# Nanobody mutations against nicotinamidase

Target, nicotinamidase: MSTSTHPIDTPTHRALLIVDVQPTFCEGGSLPVAGGNDVAHAVASFASLHRDHYDTLVTTQDWHVDPGDHFSDEPDFVDSWPPHGVAGTEEAELHPALSELYPEVTVKKGMHAAAYSGFEAVDGDDRPLAAILREYEITDVDVVGLAESHCVKATALDAVREGLTVRVLTDLTAPVTPEQGEAARAELAAAGVQLIPSSQVAQEPSGQVPGGAPGKSSGKTVREGAGEG

Starting nanobody (the binder, numbered sequentially along its chain): QVQLQESGGGLVQAGGSLRLSCAASGSDSIFNIMGWYRQAPGKLRELVAAIDVRGIIKYADSVKGRFTISRDNAKNTVYLQMNSLKAEDTAVYYCNAIVGFMDDRIDYWGQGTQVTVSS

A model of the two together, with the target as the first chain:
């Protein structure tokens, strides 16, 4: 048996993982992150403009069905807090800015226990995110959403453990605090996650065949389709 | 860096009133919880009142009905209206502000303001 199994010309299949972009984690929500509403709008714009860069759009949501012992109507703010991300509430839905995206995959987590990573999430058929990504033959993921220091970090690290090539689009995230964000970025970089601005994705060719397939782009076509610049 | 600045302490006769203020500065983070603790000499610091970003409130039993906490989120400021003061309320009062989730929270503390209730 050869020990050198190099995948030659394996196509890149990329998903965008939109993590926990919910009103719960934005200004006005129950666990707000500063800049959360701006991230929601920036993610919506980015995903709409660059849909062709991705084979699959995936959203994750915190979705608490059984609130557990840490939720209380009379919290002590030490061991118990007010309910947040409760299934069926408006704040637990995807942020309204995402209402026109129509992602191919929606997964939910935290139904009966706390969960940070999108890889703890399942779809409506109880399929785990990792299995869904394997069905789509995903090799690469770009990760965005809330919060950079928590659920985004945990999702990106789990994606590395699944053997995916991982980028976090740093301008499409926000941390709970700047200090926790710096620590999360250091941890992500140490794990081999690329930390890039979304503008780098915008500069990448969409729809190109991986591996530099021979293509002639030197001529204009006979049709009127001039490239917009 | 976060700075919490208390004001409004002082000397007051029993039955009187004081209003404490605490303004937080130096952070773009959202303070999910703001509140007041107090510490009398020889005693442990104890919660007086806390209020979250949506206005959910906890009071210590010893101050219910006499103290009122409020906050102004636009100014990152928390207030404590203290009425019907008793000698037992004499303590240093500390402002507290919390960023983050329960187990990953970061607590910030003011330097404290003295409240002295004379009988």
């Amino acid at each position: 048996m050869s020990t050198s199994t190099h995948p030659i010309d394996t196509p890149t299949h990329r998903a965008l993982l939109i993590v926990d972009v919910q009103p719960t984690f934005c200004e006005g929500g129950s666990l707000p992150v500063a800049g959360g509403n701006d991230v929601a709008h920036a993610v919506a714009s980015f995903a709409s403009l660059h849909r062709d860069h991705y084979d699959t759009l995936v959203t994750t949501q915190d979705w608490h069905v059984d609130p557990g012992d840490h939720f209380s109507d009379e919290p002590d703010f030490v061991d118990s807090w007010p309910p947040h991300g409760v299934a069926g509430t408006e704040e637990a839905e995807l942020h309204p800015a995402l209402s026109e995206l129509y992602p191919e995959v929606t997964v939910k987590k935290g139904m009966h226990a706390a969960a940070y990573s999108g890889f703890e999430a399942v779809d409506g058929d109880d399929r785990p995110l990792a299995a869904i990504l394997r069905e789509y033959e995903i090799t690469d993921v770009d990760v965005v959403g809330l919060a950079e220091s928590h659920c985004v970090k945990a999702t990106a690290l789990d994606a590395v453990r699944e053997g995916l090539t991982v980028r976090v689009l740093t301008d499409l995230t926000a941390p709970v605090t700047p200090e926790q964000g710096e620590a999360a970025r250091a941890e992500l970089a140490a794990a081999g996650v690329q930390l890039i601005p979304s503008s780098q994705v915008a500069q990448e060719p969409s729809g190109q065949v991986p591996g530099g397939a021979p293509g002639k782009s030197s001529g204009k076509t006979v049709r009127e389709g001039a490239g917009e610049g | 860096q976060v700075q919490l600045q208390e004001s409004g302490g002082g000397l007051v006769q029993a039955g009187g009133s004081l209003r404490l203020s605490c303004a937080a500065s130096g952070s773009d983070s959202i303070f999910n919880i703001m509140g007041w603790y107090r510490q009398a000499p020889g005693k442990l610091r104890e919660l007086v009142a806390a209020i979250d970003v949506r206005g959910i409130i906890k009071y210590a039993d010893s101050v219910k009905g006499r103290f009122t906490i409020s906050r102004d989120n636009a100014k990152n400021t928390v207030y404590l209206q203290m009425n019907s003061l008793k000698a037992e309320d004499t303590a240093v009062y500390y402002c507290n502000a919390i960023v983050g989730f329960m187990d990953d929270r970061i607590d910030y503390w003011g330097q404290g303001t003295q409240v002295t209730v004379s009988s």

All structures and outcomes here are computed predictions, and none has been confirmed by experiment.

## Round 1

Q: Predict the effect of I30S+R54Q+I57T on complex formation.

A: Complex formation is predicted to be strongly disfavoured, so the starting design remains the reference. There, binder Ile30 in CDR1 rests on target Pro32, Val33 and Ala34. In CDR2, Arg54 lies against target Gly29 and Ser30, while Ile57 grazes target Phe77. The variant has no reliable pose. Serine may be too small and polar for the patch that Ile30 covers, but no mutation is isolated here.

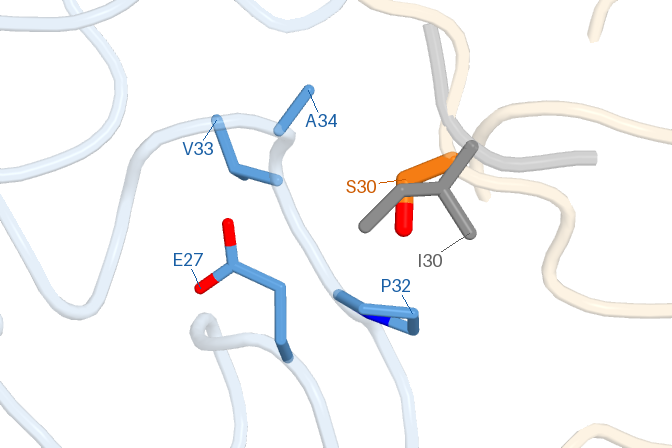
I30S near target Pro32, Val33 and Ala34, with the old side chain gray, the new one orange and target residues blue. These views use one predicted model apiece and draw its polar contacts as dashes; the discussion ignores those that don't recur across predictions.

## Round 2

Q: Should R54Q alone go into affinity maturation?

A: It is optional: predicted binding is about the same, and the reference stands. Binder Gln54 still lies against target Gly29 and Ser30 and adds a hydrogen bond to the target's Gly28 backbone. A neutral polar side chain seems adequate here, which points to I30S, I57T or the combination as the trouble in round 1.

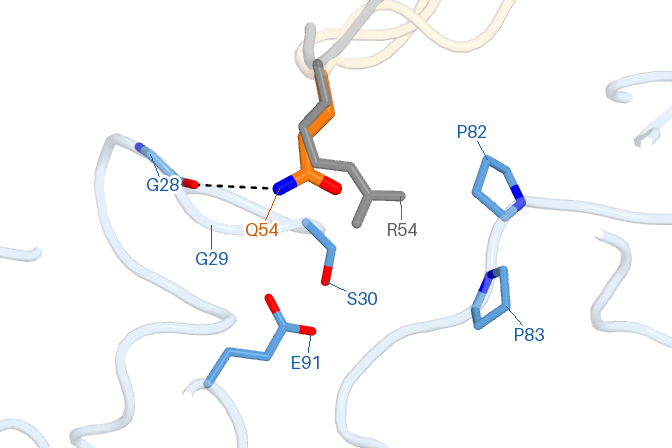
R54Q beside target Gly28, Gly29 and Ser30.

## Round 3

Q: Does N32D+I33K+F101W make the binder stick better?

A: No, predicted binding is far worse, and the reference is kept. Binder Asn32 only brushes target Ser30, Leu31 and Pro32, but Ile33 sits against target Phe77 and Trp81, and Phe101 in CDR3 meets target Leu31. No dependable pose emerges for the variant. Placing charges near these nonpolar groups could be costly, as could the bulk of tryptophan.

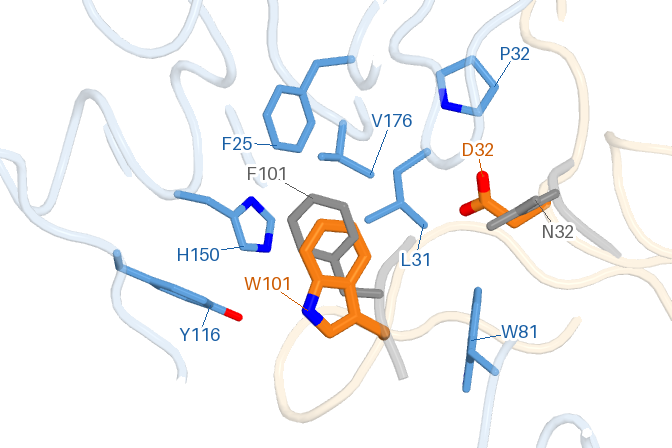
F101W and N32D, laid onto the reference pose, near target Leu31, Pro32 and Trp81.

## Round 4

Q: What does S29F do to complex formation?

A: It is predicted to favour the complex, and this becomes the reference. Binder Ser29 in CDR1 hydrogen-bonds to the backbone of target Val176, whereas Phe29 lies against target Thr177 and Pro178. The ring's broader contact probably outweighs the lost bond. Elsewhere, binder Phe101 gains target Tyr116, and binder Ile30 loses target Val33.

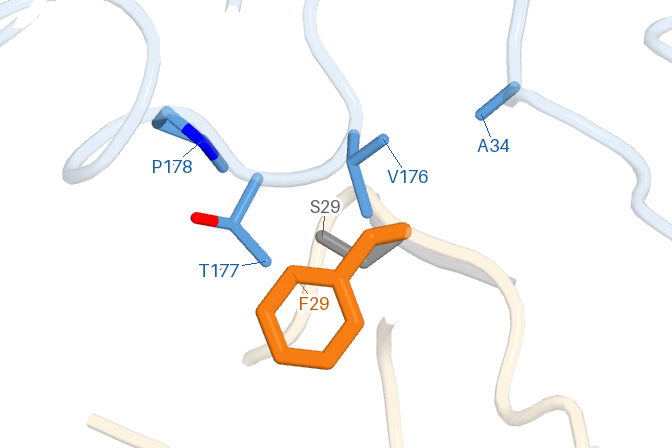
S29F beside target Val176, Thr177 and Pro178.

## Round 5

Q: Is D28S+V53Y+R54L worth including in affinity maturation?

A: No, it is expected to undermine binding, so it is dropped. Binder position 28 stays marginal, near target Ala34. Tyr53 keeps Val53's contact with target Pro32 but loses target Ser30. Leu54 lies on target Gly29 and Ser30, yet cannot make the hydrogen bond that Arg54 offers the target's Pro83 backbone in this reference. Binder Phe101 also loses target Tyr116, His150 and Val176. Any of these losses could contribute.

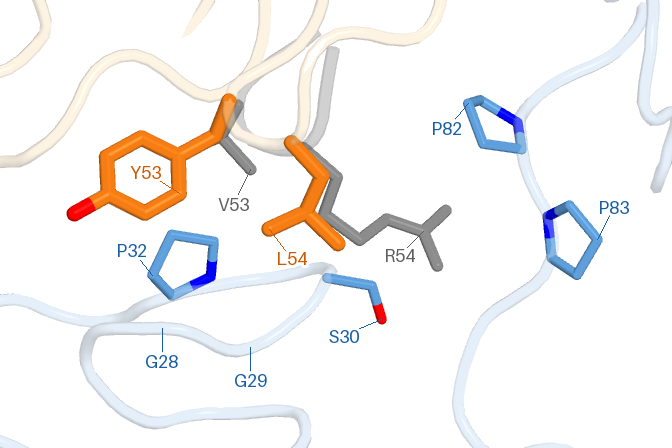
R54L and V53Y near target Gly29, Ser30, Pro32 and Pro83.

## Round 6

Q: Would I30S+R54Q+V99I tighten the binder's hold?

A: No, modelled binding is much worse, and the reference is unchanged. In the reference, binder Ile30 covers target Pro32 and Ala34, Arg54 meets target Ser30 and Pro83, and Val99 touches target Thr177. The variant cannot be placed with confidence. Because R54Q alone is neutral on the starting design, suspicion falls on I30S, shared with round 1, though it is never tested alone.

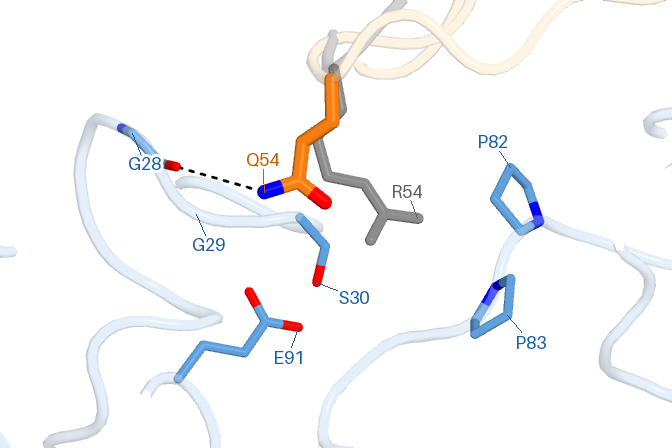
R54Q near target Ser30, Pro83 and Glu91.

## Round 7

Q: Predict how N32F+D52G+G100N affects complex formation.

A: The complex is predicted to be strongly disfavoured, and the mutations are discarded. Binder Asp52 in CDR2 lies against target Phe77 and Pro82, while Asn32 and Gly100 sit at the edge of target Trp81. No trustworthy pose is found for the variant. Glycine removes the Asp52 side chain and the larger replacements might crowd the interface, but these effects cannot be separated.

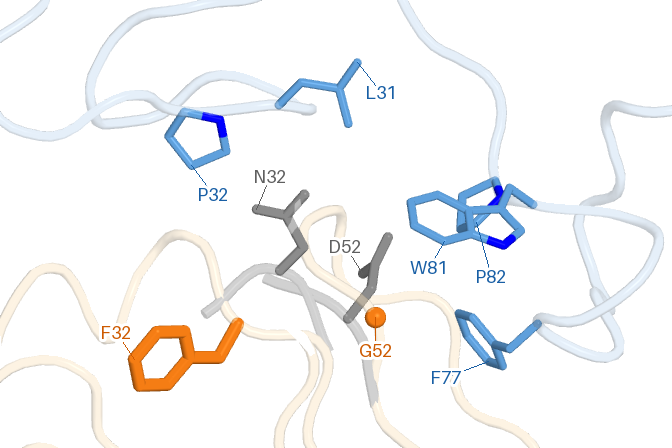
D52G and N32F, laid onto the reference pose, near target Pro32, Phe77, Trp81 and Pro82.

## Round 8

Q: Should D52E be taken into affinity maturation?

A: No, it is predicted to weaken binding, so Asp52 stays. Binder Glu52 keeps target Phe77 but loses Pro82. Binder Phe101 also trades target Tyr116, His150 and Val176 for Trp81 and His84. Since the charge is unchanged, the extra methylene probably spoils a close fit, with effects reaching CDR3.

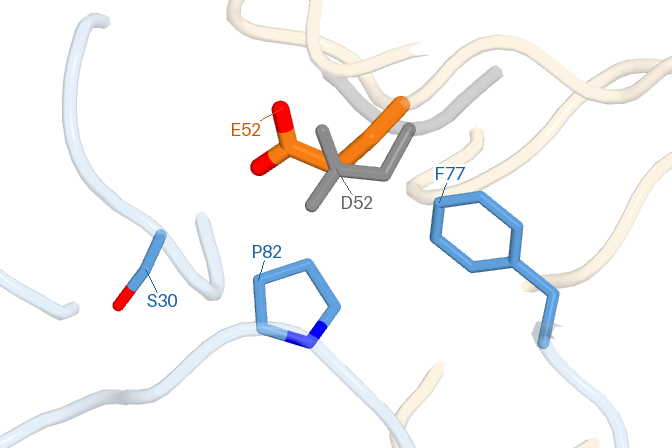
D52E beside target Phe77 and Pro82.

## Round 9

Q: Does G100M+R105K help the binder stick?

A: Yes, predicted binding improves, and both CDR3 mutations enter the reference. Binder Gly100 hardly reaches the target, whereas Met100 settles against target Leu31 and Trp81, a nonpolar surface suited to its flexible side chain. Lys105 exchanges Arg105's hydrogen bond to the target's Phe77 backbone for contact with Trp81. Binder Arg54 also swaps its bond to target Pro83 for a salt bridge to target Glu91. Fuller coverage of Trp81 may explain the gain, though neither mutation can be credited alone.

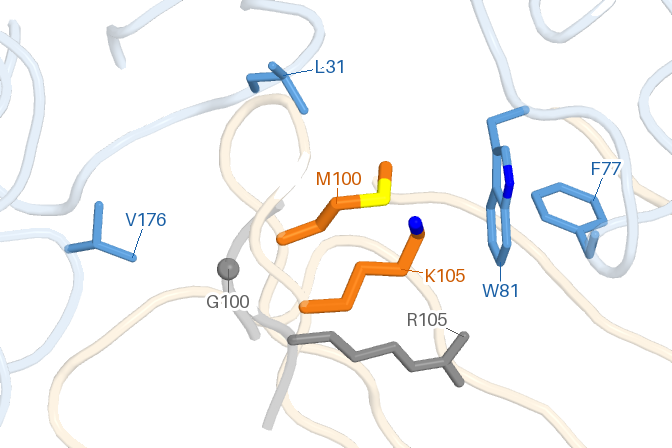
G100M and R105K near target Leu31, Phe77 and Trp81.

## Round 10

Q: How is D28Y+K105L likely to affect complex formation?

A: It is predicted to disfavour the complex, and the reference holds. Binder Asp28 skims target Ala34 and Pro178, and Tyr28 skims only Ala34. Leu105 rests on target Trp81 just as Lys105 does. Both mutations remove a charge, but the contacts do not explain the decline.

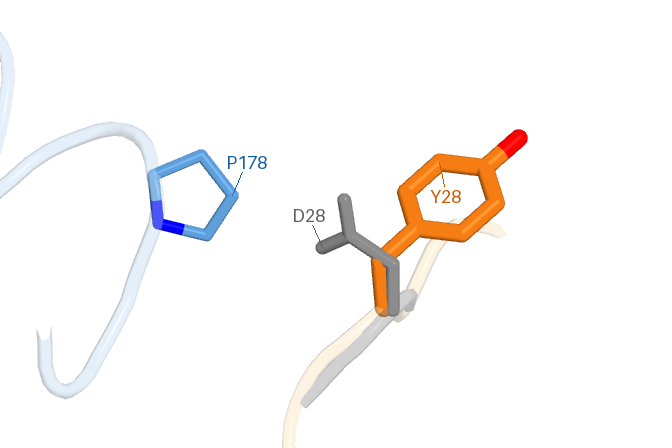
D28Y near target Pro178.

## Round 11

Q: Does F29S+M100G+D103G belong in affinity maturation?

A: No, it is expected to weaken binding and is left out. Binder Ser29 regains its bond to target Val176 but gives up Thr177 and Pro178, and Gly100 loses methionine's hold on target Leu31 and Trp81. Gly103, replacing a marginal aspartate, forms a backbone-to-backbone hydrogen bond with target Phe77. The pose shifts, pulling binder Ile33 off target Trp81 and binder Ala50 and Asp52 off target Phe77. The new bonds apparently cannot repay the lost packing.

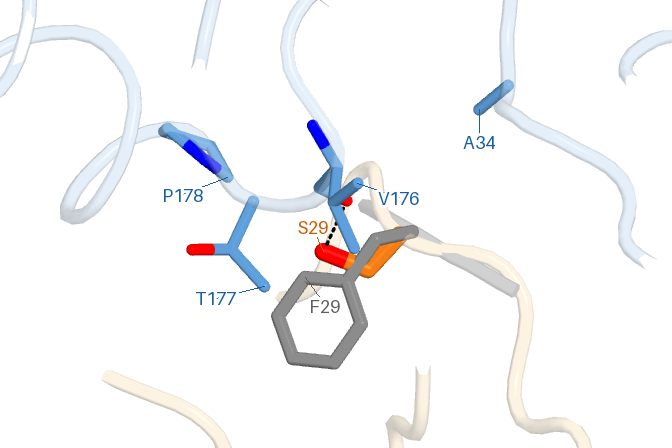
F29S beside target Val176, Thr177 and Pro178.

## Round 12

Q: Will the binder stick better with F29R+I98V+I106T?

A: Yes, computed binding improves, making this the reference. Binder Arg29 loses Phe29's contact with target Pro178 but keeps Thr177 and forms a salt bridge with target Glu179. In CDR3, Ile98 touches target Trp81 and Ile106 grazes target Gln180, while their smaller replacements make no lasting contact. The salt bridge is a plausible source of the gain, although F29R is not isolated.

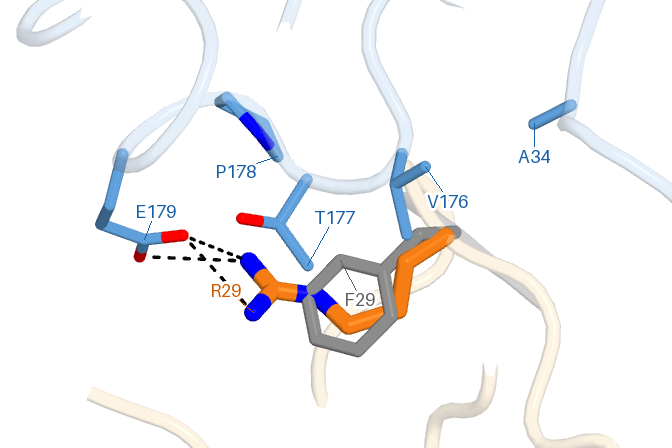
F29R beside target Thr177, Pro178 and Glu179.

## Round 13

Q: Predict the outcome of N32G+F101Y+M102E for the complex.

A: Its formation is predicted to be strongly disfavoured, so the reference is retained. There, binder Asn32 hydrogen-bonds to the target's Ser30 backbone. Binder Phe101 nestles among target Phe25, Val33, Ala147, His150, Cys151 and Val176, and binder Met102 meets target Phe25, Asp62, Tyr116 and Cys151. The variant adopts a different pose in which none of the replacements keeps a stable contact. Repulsion between binder Glu102 and target Asp62 is one possible cause.

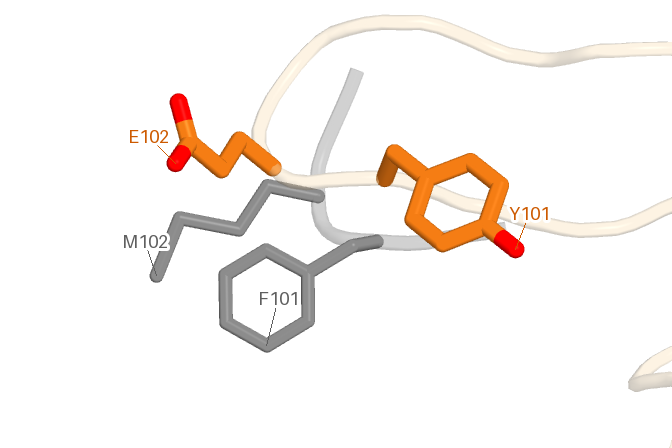
F101Y and M102E, with the old binder laid onto the new pose and no target residue close enough to be drawn.

## Round 14

Q: Should I30L+F101Y+M102N go into affinity maturation?

A: No, it is predicted to undermine binding severely, and the reference stays. Binder Leu30 keeps target Pro32 but loses Val33 and Ala34. Tyr101 retains Phe101's contacts and adds hydrogen bonds involving target Tyr116, Leu146 and Ala147. Asn102 hydrogen-bonds to target Asp62 and His84 but loses target Phe25 and Cys151. Burying polar groups means stripping away their water, and that cost, together with the lost nonpolar packing, may outweigh the new bonds.

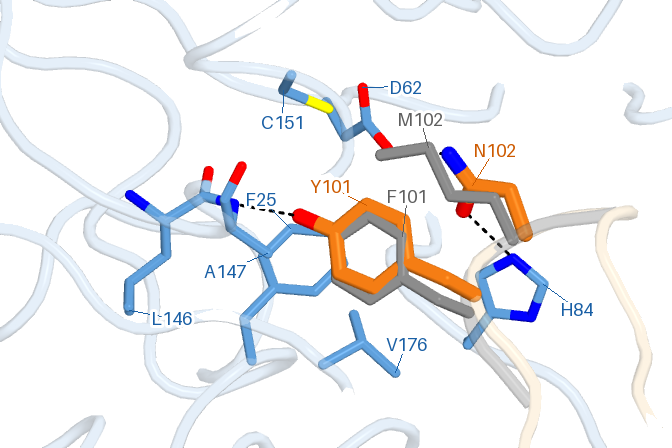
F101Y and M102N near target Phe25, Asp62, His84, Leu146, Ala147 and Cys151.

## What the predictions favour

The best design comes from round 12 and carries S29R+I98V+G100M+R105K+I106T. Its predicted binding is far better than the starting design's, and its interface is modelled with confidence.

Final nanobody: QVQLQESGGGLVQAGGSLRLSCAASGSDRIFNIMGWYRQAPGKLRELVAAIDVRGIIKYADSVKGRFTISRDNAKNTVYLQMNSLKAEDTAVYYCNAVVMFMDDKTDYWGQGTQVTVSS

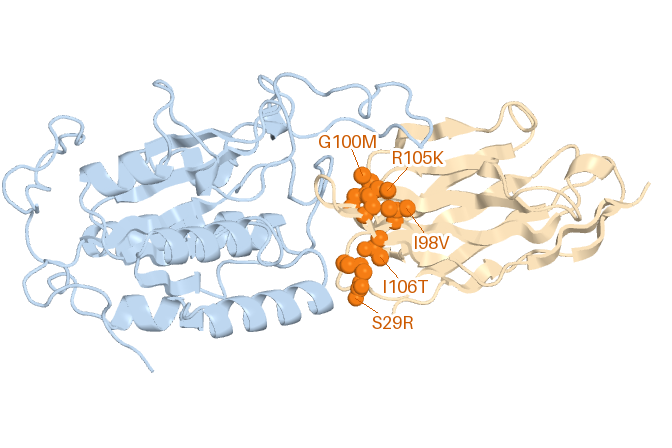
The final complex, with the target pale blue, the binder pale orange and side chains that differ from the start as orange spheres.

The predictions favour nonpolar side chains at binder Phe101 and Met102, in the pocket around target Phe25 and Cys151, and at binder Ile30, over target Pro32 to Ala34. Target Phe77 and Trp81 form another anchor, covered by binder Ile33, Ala50, Asp52, Lys58, Met100 and Lys105. Binder position 52 prefers the short aspartate to glutamate.

Polar and charged groups suit the surrounding contacts. Binder position 29 favours a large side chain reaching target Thr177, with arginine also pairing with target Glu179. Binder Arg54 pairs with target Glu91, although glutamine serves about as well in the starting design, and binder Asp104 hydrogen-bonds to target His150 and Gln180.

The changes to avoid are lengthening binder Asp52, shrinking positions 29 and 100, and putting polar or charged residues at 30, 33, 101 or 102. Most of this evidence comes from combined mutations, so it is tentative for any single position, but the predictions repeatedly disfavour giving up nonpolar packing for extra hydrogen bonds.